# Mutating an antibody Fv against a bacterial response regulator

The starting design is an antibody Fv that sits across helices and loops of a bacterial two-component system response regulatory protein.

Target: MKILFIEDHPLKQAQINKFVVENFSDCQIESKNSYISGLKELIKNHSNYDVLLLDISMPNYDISSEDSGGDWMPLAGKNILKEMYLRDIPTKAIVVTMHGSFDDGTKITELDSELKKEFSDNYIGYVFYSQLNEDWKDKICQLLKTFEK

Starting design: VH: DVQLQESGPSLVKPSQTLSLTCSVTGDSVTNDDWSWIRKFPGNRLEYMGFVERSGGAYYNPSLKSRISITRDTSKNQYYLDLNSVTTEDTATYYCANYSGRYWGQGTLVTVSA VL: DIVLTQSPATLSVTPGNSVSLSCRASQSILDLLHWYQQKSHESPRLLIKYASKRLSGIPSRFSGSGSGTDFTLSINSVETEDFGMYFCQQSLLNPFTFGGGTKLEIK

A model of the two together, with the target as the first chain:
């Protein structure tokens, strides 16, 4: 199983990577840390991946010692799904979020309903990640199980 | 076959609100995302914003809070409201679907005292 | 805002000859660059999406190439119906922006 993980939060990314690799044999995870780096990977290499793990909010560009990453994009994950839809990219997507609401006032339950309606061919569902509990572990396993070989 | 048609005033006074309607036939307004684009004298095009299938709207920051794009699913229409217009808002206004495949014919709106 | 610079501003060509129109972006836009044609008193017509994907119904004499910052629209064996304005447009970042246009005219 090959996973593309588009996520900018280092601790969240590391914890999810570790858990998934430990619980799914022969799993490979490629990570991207911004809207544009994630979108570039999907455009070029989407056929290499069985499933996309996708955060909603991230910077436009990768952050480095010489680059601030540009503007913050509150619904970057939704924009990635929109480009996948427009290009007929068939990759299945699971949203992994730390937030019940977003900077534009949208709640995760409203966003879930929108994504299921707009991107039903790609969007599978969401996982609510928290450092305070392990509920996300069971949920992410449930959603990834159908991609295990 | 999708068709779009703009309607509204051709003349608006400064400081008033410019209101345009796009009538959609051949598909439901709930099945696509819908845009407003304008062309200024001198052939400069500006992407004004769009309304999504889910009902959310996105706007060009240069128009700040004076733009509103809404829709009425029962009439199969979507709308542009542009507040506090000046002569610099004189342009041909187009409705289009988000991908740019379908366009209305355009309507010239002049802002003049 | 991402600035798209089109060159030349005007291009005079004899029908039957081939031309290339340039669009340069102020920063990388991947392949999210789209080409429109607009004739006098008509609405814009989408020719090419994603730098190189020609829409169905568009003549094969139109082709697009490029990625990143430098993009080209090519018209092989220009026909009289091809004269008019050509615009590039980016859809990577809000606000979406258009180039200033290239006028293709009869020589």
């Amino acid at each position: 199983m090959k996973i593309l993980f588009i996520e900018d939060h280092p601790l969240k990314q590391a914890q999810i990577n570790k858990f998934v690799v430990e619980n799914f044999s022969d799993c490979q995870i490629e990570s991207k840390n911004s809207y544009i780096s994630g979108l570039k990977e999907l455009i070029k290499n989407h056929s290499n991946y069985d499933v996309l793990l996708l955060d909603i909010s991230m910077p436009n560009y990768d952050i480095s010692s010489e680059d601030s990453g540009g503007d913050w994009m509150p619904l970057a994950g939704k924009n990635i799904l929109k480009e996948m839809y427009l290009r007929d990219i068939p990759t299945k997507a699971i949203v992994v979020t730390m937030h019940g609401s977003f900077d534009d006032g949208t709640k995760i339950t409203e966003l879930d309903s929108e994504l299921k309606k707009e991107f039903s061919d790609n969007y599978i569902g969401y996982v609510f990640y928290s450092q305070l509990n392990e509920d996300w572990k069971d949920k992410i396993c449930q959603l990834l199980k159908t991609f295990e070989k | 076959d999708v068709q779009l048609q703009e309607s509204g005033p051709s003349l608006v006074k400064p400081s008033q609100t410019l209101s345009l309607t796009c009538s959609v036939t051949g598909d439901s307004v709930t099945n696509d995302d819908w845009s407003w684009i304008r062309k200024f004298p001198g052939n400069r095009l500006e992407y004004m914003g769009f309304v999504e299938r889910s009902g959310g709207a996105y706007y060009n920051p240069s128009l700040k809070s004076r733009i509103s794009i809404t829709r009425d699913t029962s009439k199969n229409q979507y709308y542009l409201d542009l507040n506090s217009v000046t002569t610099e808002d004189t342009a041909t206004y187009y409705c289009a679907n988000y991908s740019g495949r379908y366009w209305g014919q355009g309507t010239l709106v002049t802002v003049s005292a | 805002d991402i600035v798209l610079t089109q060159s030349p501003a005007t291009l005079s060509v004899t029908p039957g000859n081939s031309v290339s129109l340039s669009c340069r972006a102020s920063q990388s836009i991947l392949d999210l660059l789209h080409w429109y044609q607009q004739k006098s008193h008509e609405s814009p017509r989408l020719l090419i999406k994603y730098a190189s994907k020609r829409l169905s119904g568009i003549p094969s004499r139109f082709s697009g190439s490029g990625s990143g910052t430098d993009f080209t629209l090519s018209i092989n064996s220009v026909e009289t119906e091809d004269f008019g304005m050509y615009f590039c447009q980016q859809s990577l970042l809000n606000p979406f922006t258009f180039g200033g246009g290239t006028k293709l005219e009869i020589k």

Binder residues are marked VH or VL, unmarked residues are the target's, and numbering is sequential along each chain. VH sets acidic side chains against Lys78 and Lys82, while VL lays leucines over Tyr35, Ile36 and Leu39. All structures and binding changes here are computed predictions, not experimental observations.

## Glycine in place of VL Asn94

Q: VL Asn94 has no stable target contact. In which direction does glycine push binding?

A: Upward, by prediction, and this mutant becomes the parent for further mutations. The glycine only grazes Trp72, but VH Tyr47 now meets Trp72, and VH Phe50 meets Trp72 and Met73. Removing the side chain may let the loop fit more comfortably.

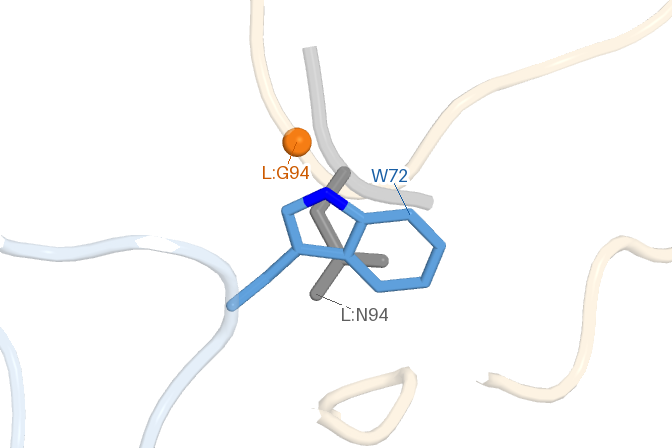
Glycine in place of VL Asn94 near Trp72, with the old side chain gray, the new residue orange and target residues blue. Throughout, dashed lines are the polar contacts of just the one model drawn; the text goes by what most predictions agree on, which may be fewer bonds.

## Leucine in place of VH Tyr58, alanine in place of VL Leu30

Q: VH Tyr58 touches Trp72, Met73 and Pro74 and hydrogen-bonds to Lys78. VL Leu30 covers Ile36, Leu39 and Lys40. What is the impact of replacing both?

A: Predicted binding strength decreases, so the parent stays. VH Leu58 makes no lasting contact, and the alanine misses Leu39. Either loss could be responsible.

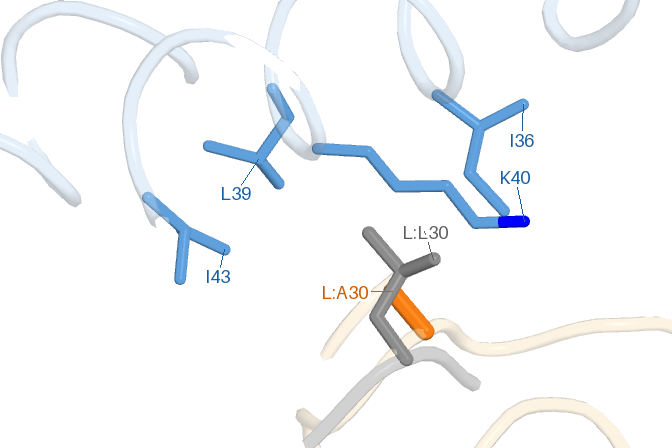
Alanine in place of VL Leu30, with Ile36, Leu39, Lys40 and Ile43.

## Asparagine in place of VL Phe96

Q: VL Phe96 rests against Trp72 and Met73. Does asparagine make the binder stick better?

A: No, modelled binding stays roughly where it was, and the parent is kept. The ring's contacts vanish, as do those of VH Tyr47 and VH Phe50 with this patch. They may be dispensable, or offset by new contacts with Lys82 and Tyr61.

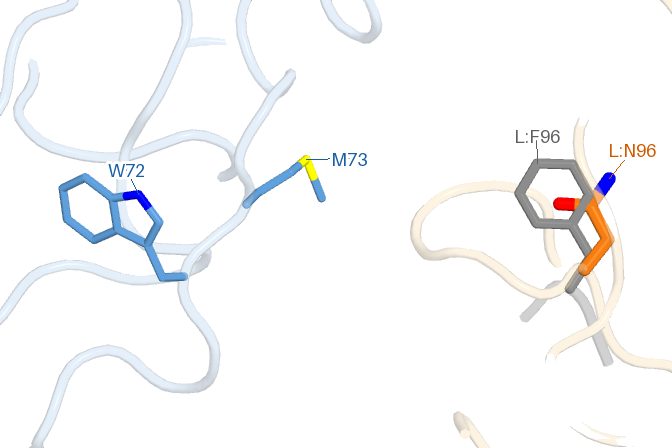
Asparagine in place of VL Phe96, with Trp72 and Met73.

## Leucine in place of VL Gly94

Q: VL Gly94 just brushes Trp72. Does leucine weaken the interaction?

A: Yes, the predicted interaction weakens, and glycine stays. Leucine scarcely reaches Asn79, while VH Tyr47 and VH Phe50 leave the Trp72 patch. The previous mutant tolerated that loss, so bulk or reduced backbone freedom may matter more.

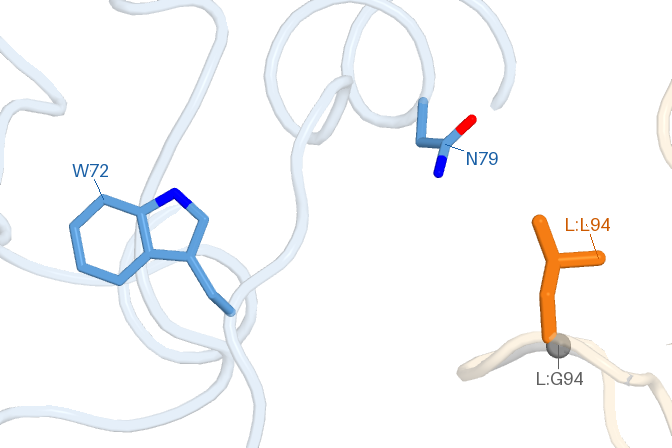
Leucine in place of VL Gly94, with Trp72 and Asn79.

## Tyrosine in place of VL Leu92, isoleucine in place of VL Leu93

Q: VL Leu92 touches Ile36 and makes a backbone hydrogen bond to Tyr35. VL Leu93 lies against Tyr35 and Asn60. Would these mutations be expected to raise or lower binding?

A: Lower it sharply, most likely, and the parent stands. The mutant cannot be placed reliably, so no contacts explain the drop. A larger ring or branching beside the backbone might fit poorly here.

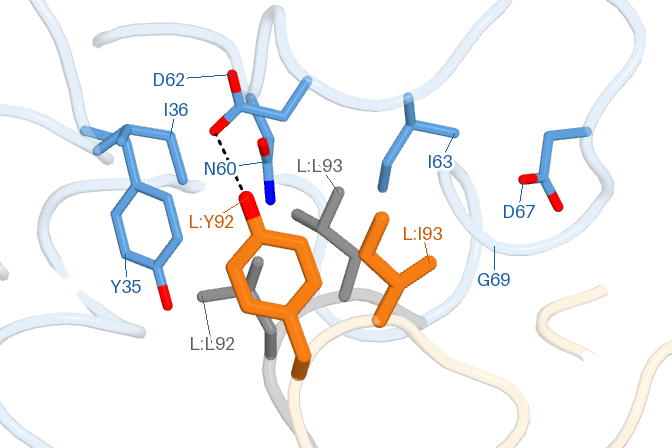
Tyrosine in place of VL Leu92 and isoleucine in place of VL Leu93, near Tyr35, Ile36 and Asn60.

## Threonine in place of VH Gly56, valine in place of VL Leu92

Q: VH Gly56 has no persistent contact, while VL Leu92 meets Tyr35 and Ile36. Which way does this pair push binding?

A: Upward in the prediction, giving a new parent. Threonine grazes Glu114, and valine keeps the backbone bond to Tyr35 but gives up Ile36. VL Gln27 gains packing against Tyr61, and VL Ser28 a backbone hydrogen bond to it. VL may be seated better, though neither mutation can be credited alone.

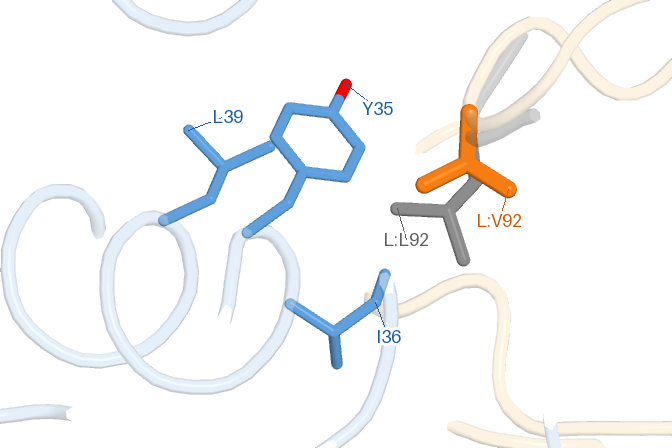
Valine in place of VL Leu92, with Tyr35, Ile36 and Leu39.

## Glutamate in place of VH Asp33, leucine in place of VL Phe96

Q: VH Asp33 forms a salt bridge with Lys82, and VL Phe96 touches Trp72 and Met73. How do these mutations affect binding strength?

A: Computed strength is essentially unaffected, and neither is kept. Glutamate preserves the bridge, while leucine retains Trp72 but loses Met73. Conserving charge and hydrophobic character probably suffices.

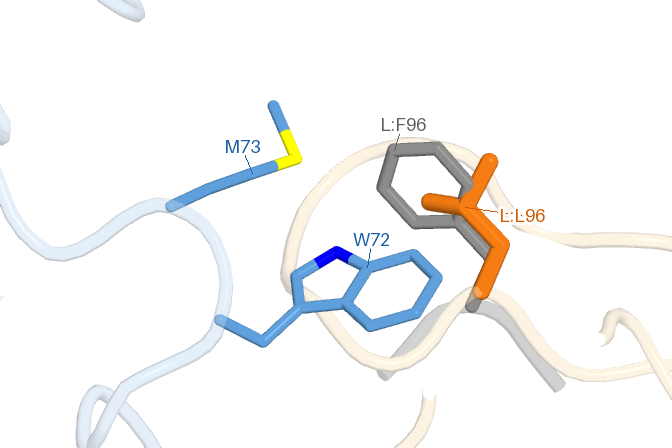
Leucine in place of VL Phe96, with Trp72 and Met73.

## Phenylalanine in place of VH Tyr59

Q: VH Tyr59 only skims Trp72. Does phenylalanine give a better grip?

A: No, predicted binding holds about level, and tyrosine stays. Phenylalanine skims Trp72 too, suggesting that the hydroxyl contributes little.

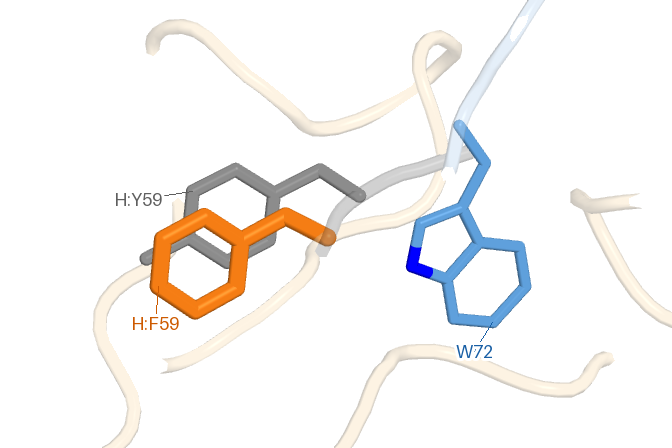
Phenylalanine in place of VH Tyr59, with Trp72.

## Glutamate in place of VL Tyr50

Q: VL Tyr50 lies against Glu83 and Arg87 and hydrogen-bonds to Glu83. Does glutamate weaken the interaction?

A: Yes, the modelled interaction weakens, so the parent remains. Glutamate forms a salt bridge with Arg87 but loses the hydrogen bond and brings negative charge close to Glu83. Those costs probably outweigh the bridge.

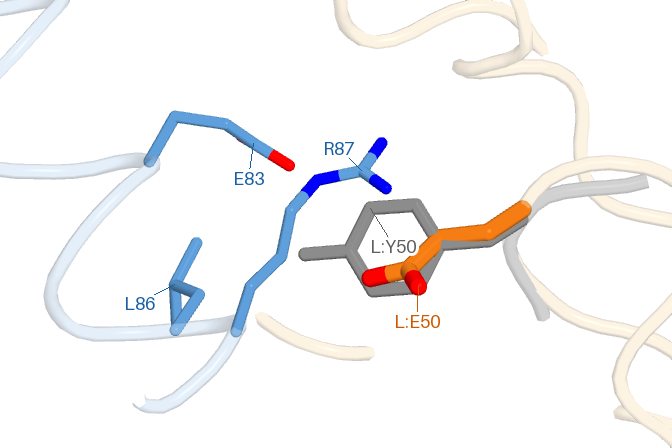
Glutamate in place of VL Tyr50, with Glu83, Leu86 and Arg87.

## Tryptophan in place of VH Arg53, isoleucine in place of VL Phe96

Q: VH Arg53 leans on Tyr85 and hydrogen-bonds to the Glu118 backbone. VL Phe96 contacts Trp72 and Met73. Should this pair raise or lower binding relative to the parent?

A: It is expected to lower it greatly and is set aside. No dependable bound structure emerges. Since other replacements of VL Phe96 are tolerated, tryptophan is the likelier cause, though it is not tested alone.

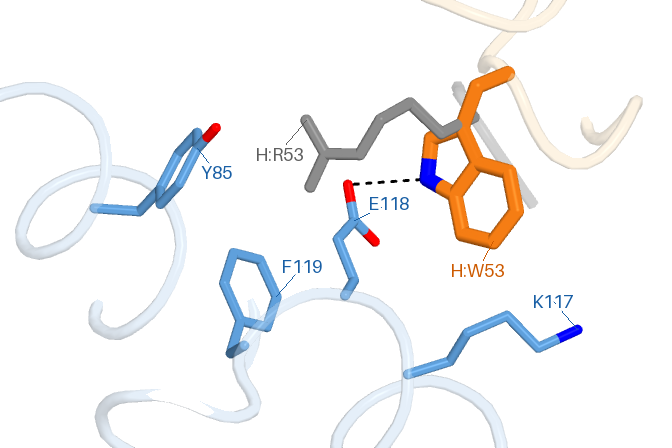
Tryptophan in place of VH Arg53, with Tyr85, Lys117, Glu118 and Phe119.

## Isoleucine in place of VH Glu52, histidine in place of VH Ser54

Q: VH Glu52 forms salt bridges with Lys78 and Lys82, close to the like charges of Glu114 and Glu118. VH Ser54 touches Glu114 and hydrogen-bonds to Glu118. Where do these mutations push binding?

A: Steeply downward, as predicted, so neither is carried forward. The mutant's placement is too uncertain to read contacts from. Isoleucine cannot form salt bridges, and histidine may crowd the serine's site.

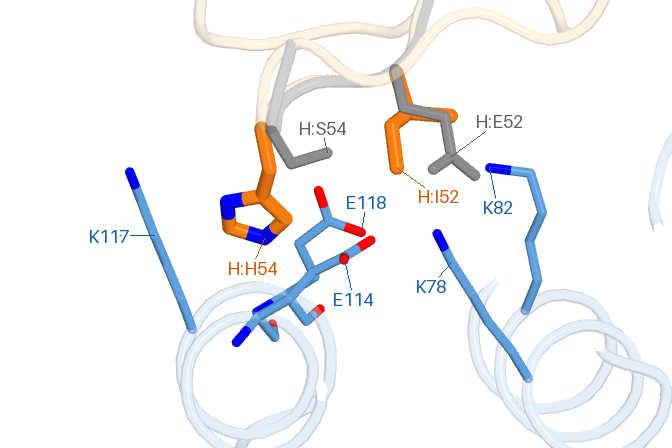
Isoleucine in place of VH Glu52 and histidine in place of VH Ser54, overlaid on the parent's pose near Lys78, Lys82, Glu114 and Glu118.

## Arginine in place of VH Glu52, tyrosine in place of VL Gly94

Q: VH Glu52 pairs with Lys78 and Lys82 beside Glu114 and Glu118, while VL Gly94 brushes Gly69 and Trp72. What happens to binding strength?

A: Predicted strength falls greatly, and the parent is retained. Without a trustworthy structure the cause remains open: arginine may repel the lysines, and tyrosine may crowd a position where leucine already fares poorly.

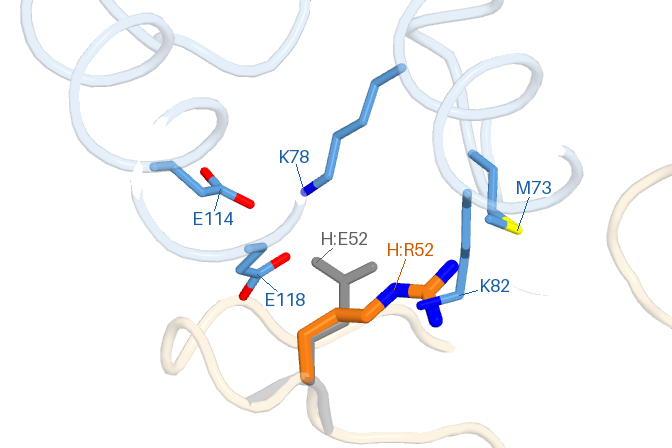
Arginine in place of VH Glu52, overlaid on the parent's pose near Lys78, Lys82, Glu114 and Glu118.

## Aspartate in place of VL Leu32, threonine in place of VL Tyr50

Q: VL Leu32 touches Leu39 and Glu83, and VL Tyr50 engages Glu83 and Arg87. Does this mutant stick better?

A: No, computed binding worsens, and the mutant is dropped. Aspartate bridges to Arg87 but sits near the like charge of Glu83, while threonine hardly reaches Arg87. Lost packing and repulsion plausibly outweigh the new bridge.

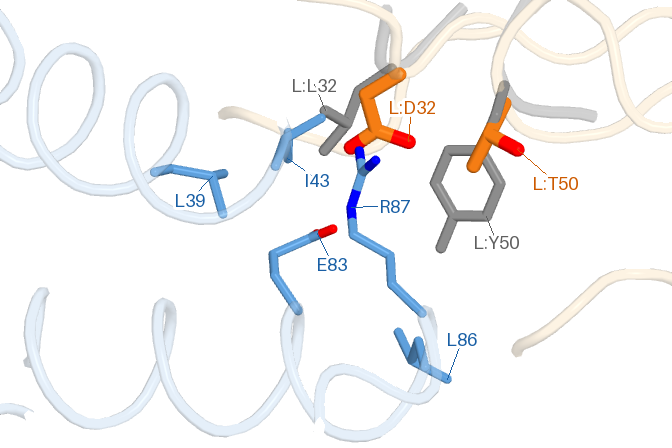
Aspartate in place of VL Leu32 and threonine in place of VL Tyr50, near Leu39, Glu83 and Arg87.

## Glutamine in place of VH Ser99, threonine in place of VL Ser28

Q: VH Ser99 lacks a consistent contact, and VL Ser28 makes a backbone hydrogen bond to Tyr61. Does replacing them weaken the interaction?

A: No, the predicted interaction tightens, and both mutations are kept. Glutamine reaches Leu86, while threonine keeps the backbone bond and adds packing against Tyr61. Either or both may help by burying more surface.

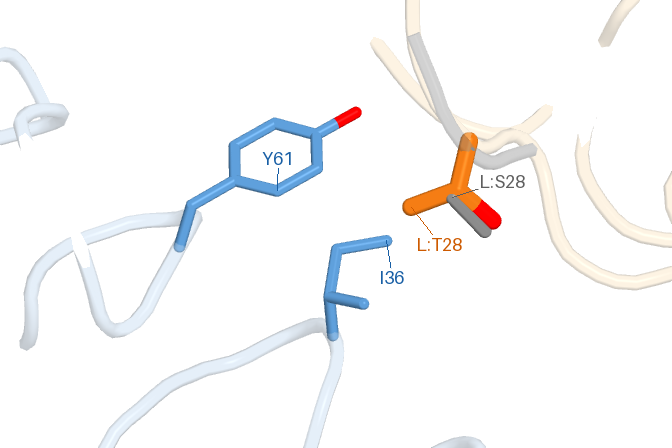
Threonine in place of VL Ser28, with Ile36 and Tyr61.

## What this target wants from a binder

The best design carries VH Thr56, VH Gln99, VL Thr28, VL Val92 and VL Gly94, and is predicted to bind far better than the start.

Final design: VH: DVQLQESGPSLVKPSQTLSLTCSVTGDSVTNDDWSWIRKFPGNRLEYMGFVERSGTAYYNPSLKSRISITRDTSKNQYYLDLNSVTTEDTATYYCANYQGRYWGQGTLVTVSA VL: DIVLTQSPATLSVTPGNSVSLSCRASQTILDLLHWYQQKSHESPRLLIKYASKRLSGIPSRFSGSGSGTDFTLSINSVETEDFGMYFCQQSVLGPFTFGGGTKLEIK

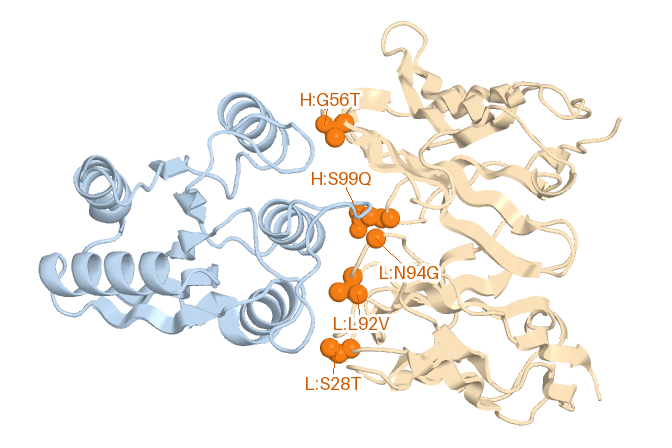
The final complex, with the target pale blue, the binder pale orange and side chains that differ from the start as orange spheres.

In VH, the predictions favor acids at 33 and 52 facing the target's lysines, with arginine at 53 and serine at 54 hydrogen-bonding to Glu118. VH Tyr58 spans Trp72, Met73 and Lys78, while VH Tyr98 and VH Gln99 cover Leu86.

In VL, they favor glycine at 94, threonine at 28 against Tyr61, tyrosine at 50 against Glu83 and Arg87, and aliphatic side chains at 30, 32, 92 and 93 along the helix bearing Tyr35 and Leu39. VL 96 appears more forgiving. Many of these preferences rest on paired mutations or contacts alone.

The predictions argue against placing acids beside Glu83, even to gain a salt bridge with Arg87, and against bulk at VL 94. More tentatively, they discourage removing the acid at VH 52 or introducing rings at VH 53, VH 54 or VL 92.